The binder covered a patch on a putative transcription factor made up of a short helix and the loops on either side of it. This surface offered threonine and serine hydroxyls at one end, glycine, tyrosine and leucine in the middle, and an acidic glutamate at the other end.

Target sequence: MKMRLKSPDYVRNQIALSGYSQNLFARHIGITSGYLSLILNQEVDPSPTIAKKISDGIGENIKDIFFALGGLKSETKEKVQLKGGERNEKAK

Starting minibinder, 88 residues: MDFEYGERLIRELRAAREDATLDRLFDQADPFLNQFLKIKNPEVRRVFRIVMVRFHEFMADKRSDELRDELLDAWEELLRVQRAVEAQ

In silico complex, binder last:
Amino acid sequence: MKMRLKSPDYVRNQIALSGYSQNLFARHIGITSGYLSLILNQEVDPSPTIAKKISDGIGENIKDIFFALGGLKSETKEKVQLKGGERNEKAK
Amino acid sequence: MDFEYGERLIRELRAAREDATLDRLFDQADPFLNQFLKIKNPEVRRVFRIVMVRFHEFMADKRSDELRDELLDAWEELLRVQRAVEAQ
């Protein structure tokens, strides 16, 4: 199951208000800074475990920061297809 | 880009089994992979996203040989695609 970020700008602001750079925040919560960047750019939808790390790191409930993608097996995303993922990361 | 360094990280991660060694390698991998954040080439960007997802899957389950191999195979592909782009 994946989680979609509701507001990247809100999370960026909360990270800054906590006194962290994005890189330091990523280290603090135990993910790579590159992965945090992709999530904040909405290029990937993280697992619930990662979504919880981000939400906890800014002191927020996960339901206020992300919404769950699911209910239907809605997808056959690029996580499943190394070669077939063009659609989501799309070239610009 | 230092492809030899990236290839060494892949080899070390493929062989490493101890948590302390893996954690050190994850710390070394982070700045190397961050170089791809600015790369806009669509195929490179697509593979980079896959690598980053798989990196976190493996970090969360360091005992999984399957997740290790899935990560490192994608990382090899990332280097291959980037090298091809730079040769143009």

Helix 2 of the binder set D30, N34 and L37 against the target stretch from T32 to S37. Helix 3 ran across the patch, from binder R45 and R49 beside target E43 to binder F55 and H56 beside target T32. Each mutant was compared with the best design so far, called the parent. All structures, and every gain, loss or lack of change in binding, were computed rather than measured.

## Mutant 1: E57W

E57W likely made the binder neither tighter nor looser than the parent, according to the prediction. On helix 3, E57 had no lasting contact with the target, whereas the larger tryptophan reached target E89 and K92 near the end of the chain. Packing elsewhere was traded: binder H56, for instance, gained target I50 but lost I31. The added contacts brought no clear benefit, and the parent was kept.

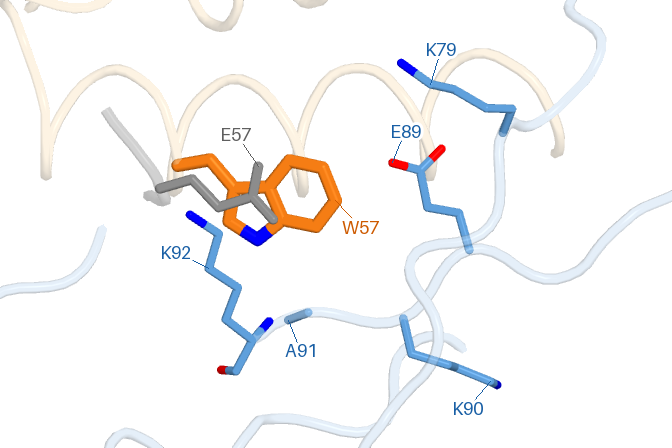
E57W is shown near target E89 and K92, with the old side chain in gray, the new one in orange and target residues in blue. Each close-up shows one of several predicted models, with close polar atoms joined by dashes; some don't hold up in repeat predictions, and the text doesn't count them.

## Mutant 2: N34M

In mutant N34M, predicted target binding was diminished. From helix 2, N34 had formed hydrogen bonds to target S33 and the backbone of G34. The mutant could not be placed reliably on the target, so its contacts were unknown, but methionine lacks the amide that made those bonds, which probably explained the loss. N34 stayed.

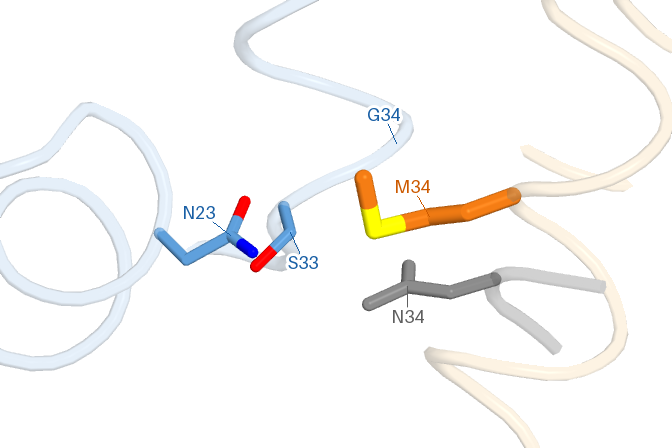
N34M is shown beside target N23, S33 and G34.

## Mutant 3: H56F

Within the binder, the H56F change greatly decreased predicted affinity for the target. H56, on helix 3, had rested against target I31, T32 and Y35 while hydrogen bonding to the T32 backbone. With phenylalanine, no dependable binding mode emerged. Since this mutation kept an aromatic ring but removed its nitrogens, the site appeared to need a polar group. The mutation was dropped.

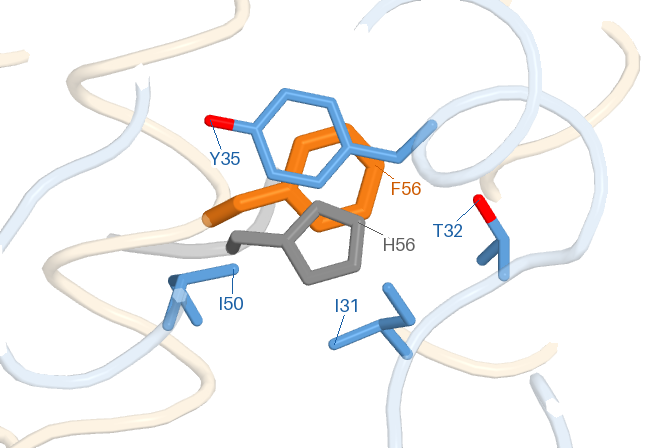
H56F is shown among target I31, T32, Y35 and I50.

## Mutant 4: D30E

D30E was predicted to make the binder tighter than the parent. On helix 2, D30 had touched target T32 and formed a hydrogen bond to S33. Glutamate kept these interactions and added a hydrogen bond to the S33 backbone. Its extra methylene presumably let the same negative group reach a partner that aspartate could not. This mutant became the parent.

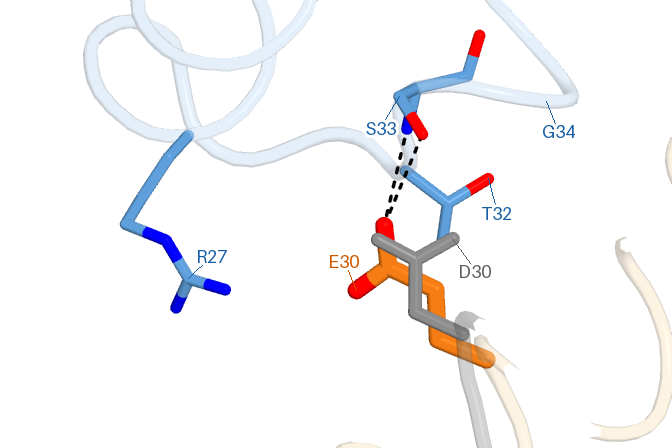
D30E is shown with target R27, T32, S33 and G34.

## Mutant 5: R49Y

In mutant R49Y, computed target binding was roughly preserved. R49, on helix 3, had lain against target E43 and V44 and formed a salt bridge with E43. Tyrosine kept the packing, extended it to target L38 and replaced the salt bridge with a hydrogen bond. The binder also moved, losing the bond from its N34 to target S33 and the contact of its I50 with target L82. Gains and losses may have cancelled, and the parent kept R49.

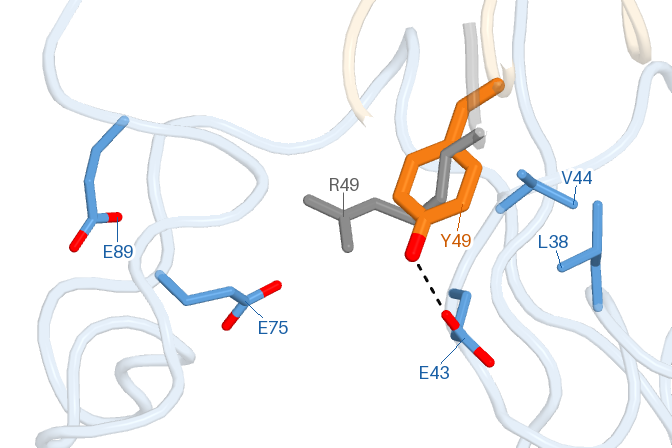
R49Y is shown near target L38, E43 and V44.

## Mutant 6: F48M

The F48M change sharply decreased the binder's predicted affinity. F48, on helix 3, had pressed against target L38 in the middle of the patch, and the mutant gave no trustworthy arrangement of the complex. Methionine is also nonpolar, so hydrophobicity alone seemed insufficient. A broad, rigid ring may have covered the leucine better than a flexible chain could. F48 was retained.

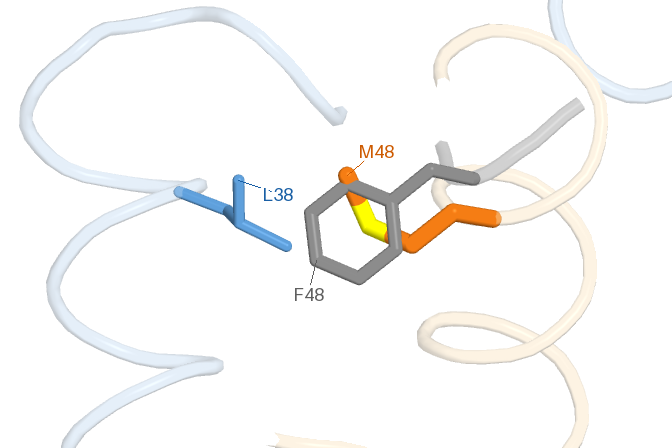
F48M is shown next to target L38.

## Mutant 7: V53P

V53P was expected to leave the binder looser than the parent. Valine had contacted target V44, whereas proline met Y35. Nearby, binder H56 lost its packing and backbone hydrogen bond with target T32, although it gained target I50 and binder M59 reached T32. Proline cannot donate a helical backbone hydrogen bond and may have distorted helix 3 a turn before H56. The parent was unchanged.

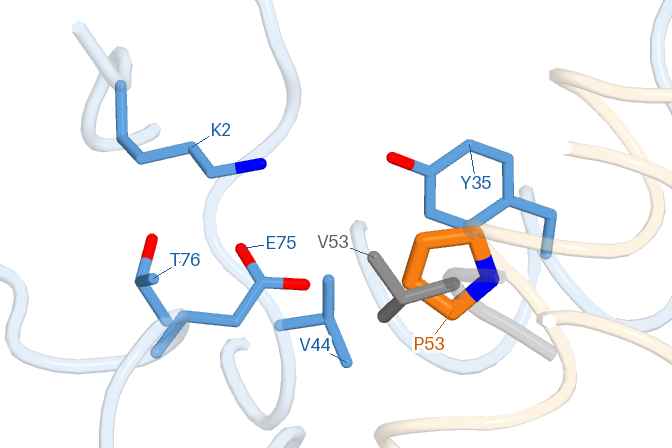
V53P is shown with target K2, Y35 and V44.

## Mutant 8: R46S

Modelled target binding was diminished in mutant R46S. On helix 3, R46 had only grazed target L82 and G85, and serine made no persistent contact. The binder shifted, and its I50 parted from target L82. Such faint contacts did not readily explain the loss. R46 was kept.

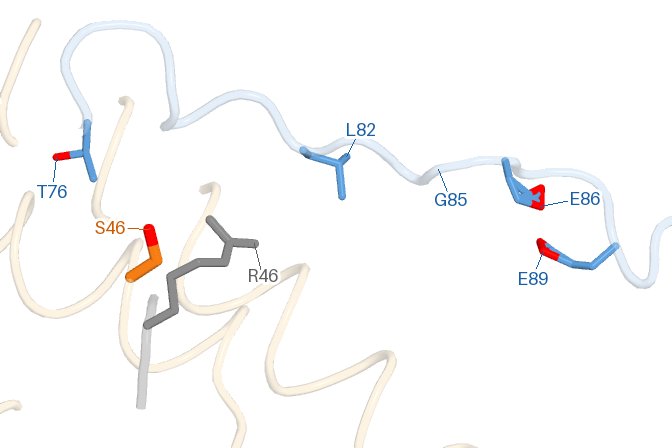
R46S is shown near target L82, G85 and E86.

## Mutant 9: H56E

Within the binder, the H56E change increased predicted affinity for the target. In the parent, H56 had hydrogen bonded to the backbone and side chain of target T32. Glutamate preserved that bonding and still lay against target I31 and Y35, though it no longer packed against T32. The binder settled into a new position, bringing its L37 against target S37 and its M59 against T32.

A carboxylate is a good acceptor for backbone amides and hydroxyls, so it may have suited this loop better than histidine, and the new packing may also have helped. H56E was carried forward with D30E.

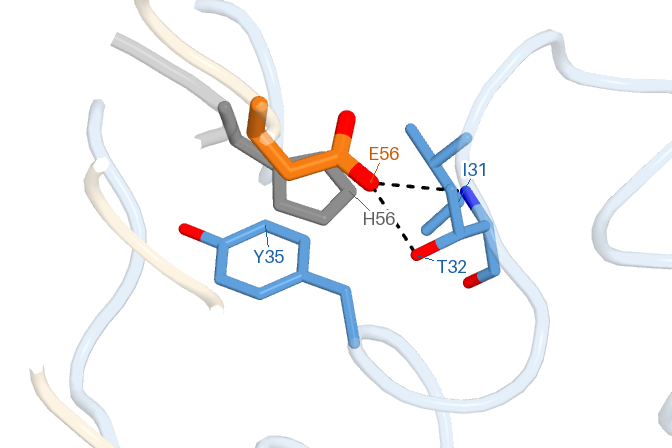
H56E is shown beside target I31, T32 and Y35.

## Mutant 10: F55R

F55R was predicted to make the binder much looser than the parent. Phenylalanine and arginine each contacted target T32 from helix 3. Elsewhere, binder M59 lost T32 and binder A74 gained target L82. These modest differences did not account for so large an effect, although a flexible, charged chain may have been a poor substitute for a nonpolar ring beside the threonine. F55 stayed.

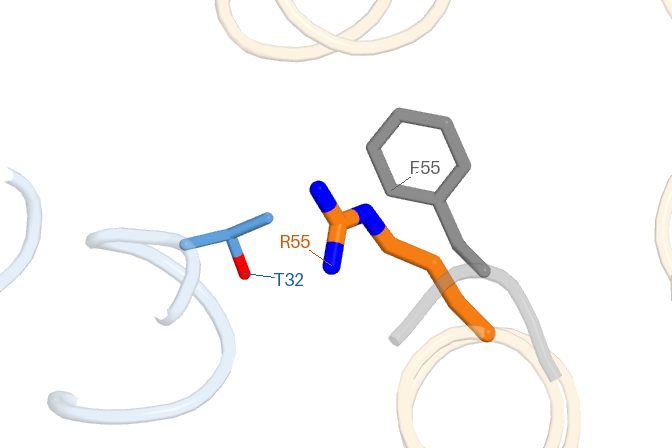
F55R is shown next to target T32.

## Mutant 11: V53T and M59R

In the mutant combining V53T and M59R, predicted target binding was greatly enhanced. Both positions lay on helix 3. V53 had packed against target V44, while the similarly sized but more polar threonine only brushed K2, Y35 and V44. R59 contacted target T32 as methionine had, and binder L37 lost its contact with target S37.

The contacts offered no clear reason for the gain, and because neither mutation was tested alone, neither could take the credit. Both joined D30E and H56E in the new parent.

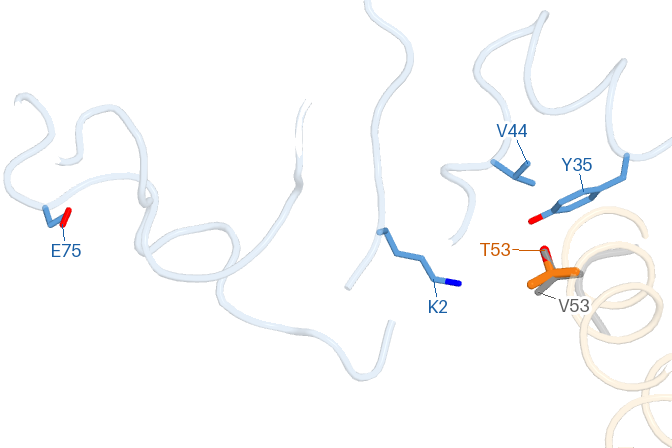
V53T is shown with target K2, Y35, V44 and E75.

## Mutant 12: N34A and E56P

Together, the N34A and E56P changes greatly decreased the binder's computed affinity. N34 had hydrogen bonded to target S33 and G34, while E56 had bonded to T32 and nestled among I31, T32, Y35 and I50. The mutant's position on the target was uncertain. Neither new side chain could form those bonds, and proline may also have disturbed helix 3, but the effects could not be separated. Both mutations were discarded.

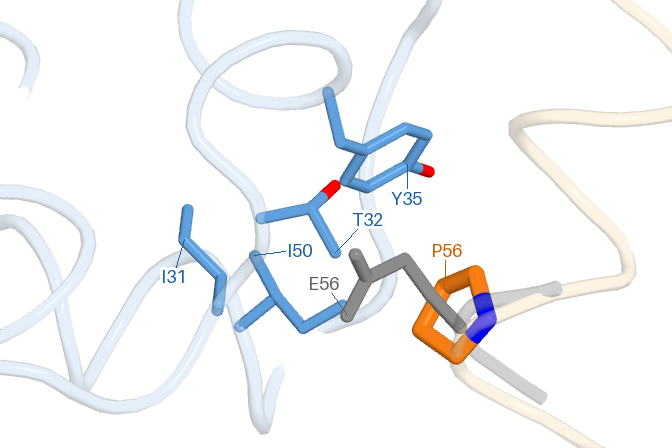
E56P is shown with the mutant laid onto the parent's pose, near target I31, T32, Y35 and I50.

## Mutant 13: E56T

E56T likely made the binder far looser than the parent, as modelled. Threonine still touched target Y35 and I50 but lost I31 and all packing and hydrogen bonding with T32. The binder moved, and its N34 lost the bonds to target S33 and G34. Although polar, threonine was probably too short to reach the loop as histidine and glutamate had. E56 was retained.

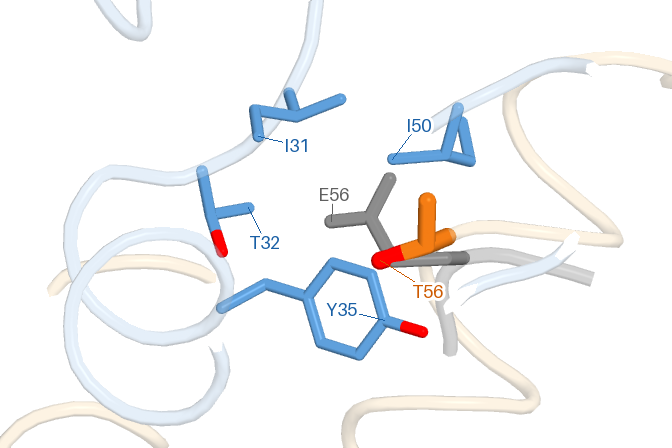
E56T is shown among target I31, T32, Y35 and I50.

## Mutant 14: R45Y

Predicted target binding was strongly diminished in mutant R45Y. Early in helix 3, R45 had formed a salt bridge with target E43, whereas tyrosine merely leaned against that residue. Binder R49 gained a hydrogen bond to the E43 backbone, but this apparently could not make up for the lost charge pair. The parent kept R45.

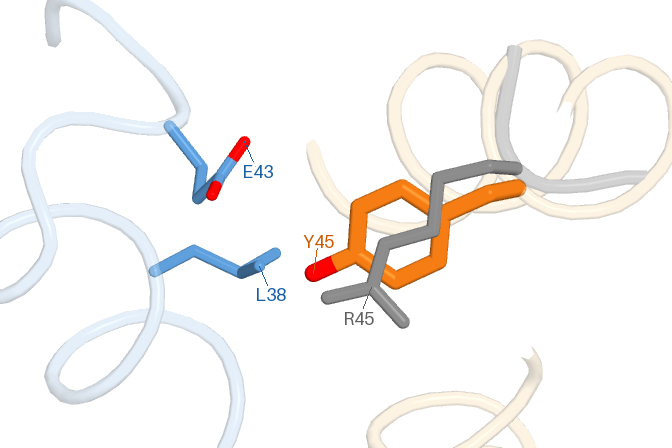
R45Y is shown near target L38 and E43, with the parent laid onto the mutant's pose.

## Mutant 15: R49Y

Made in the current parent, the R49Y change greatly decreased predicted affinity. As before, tyrosine exchanged the salt bridge to target E43 for a hydrogen bond and lay against L38, E43 and V44. The same mutation had been about neutral before H56E, V53T and M59R were added, and its local contacts did not explain the difference. Tolerance of a mutation thus seemed to depend on the rest of the binder. R49 stayed.

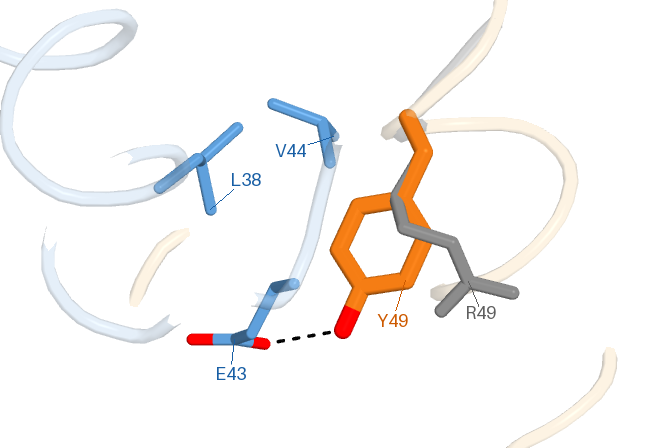
R49Y is shown beside target L38, E43 and V44, with the parent laid onto the mutant's pose.

## Mutant 16: R49A

R49A was predicted to make the binder much looser than the parent. Arginine had supplied packing against target E43 and V44 as well as the salt bridge, while alanine scarcely reached L38, E43 and V44. Losing both length and charge was the probable cause, and the tyrosine result suggested that bulk alone was not enough in this parent. The mutation was not kept.

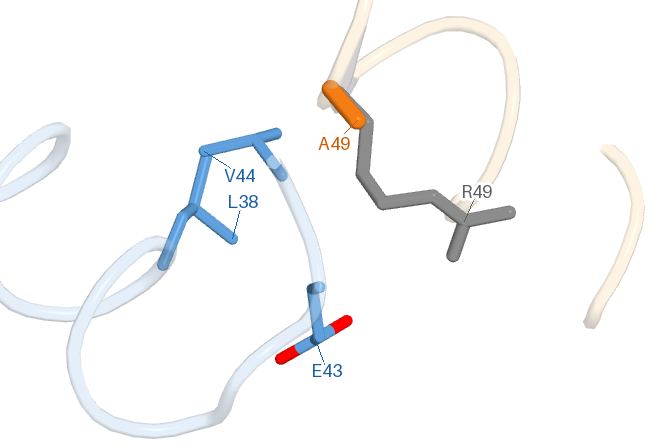
R49A is shown with target L38, E43 and V44.

## The final design and the target's preferences

The best design was mutant 11, which carried D30E, V53T, H56E and M59R. It was predicted to bind far better than the starting design, and its interface was modelled with confidence.

Final sequence: MDFEYGERLIRELRAAREDATLDRLFDQAEPFLNQFLKIKNPEVRRVFRIVMTRFEEFRADKRSDELRDELLDAWEELLRVQRAVEAQ

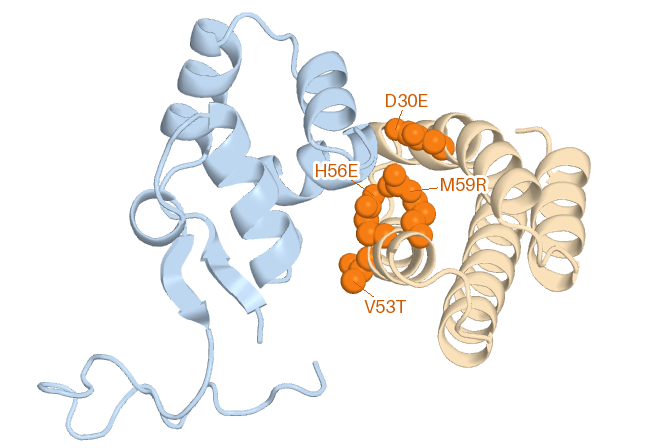
The whole final complex is shown with the target in pale blue, the binder in pale orange and the side chains that differ from the start as orange spheres.

Around target T32, S33 and G34, the predictions favored polar side chains long enough to hydrogen bond with the backbone. Glutamate did better than aspartate at binder position 30, and asparagine better than methionine at 34. At binder position 56, glutamate surpassed histidine, while phenylalanine and threonine were costly.

Nonpolar packing complemented these bonds. The predictions favored phenylalanine at binder position 48, against target L38, and at 55, against target T32, although only one alternative was tried at each. Binder L37 and M52 also covered the target helix but were never varied. At target E43, arginine was favored at binder positions 45 and 49, with tyrosine at 49 tolerated only in an earlier parent. Binder T53 and R59 were favored as a pair, and R46 over serine, for reasons the contacts left open.

Overall, the predictions argued against putting proline in helix 3, replacing the interface phenylalanines, removing positive charge opposite target E43, or giving up the hydrogen bonds to the target stretch from T32 to G34.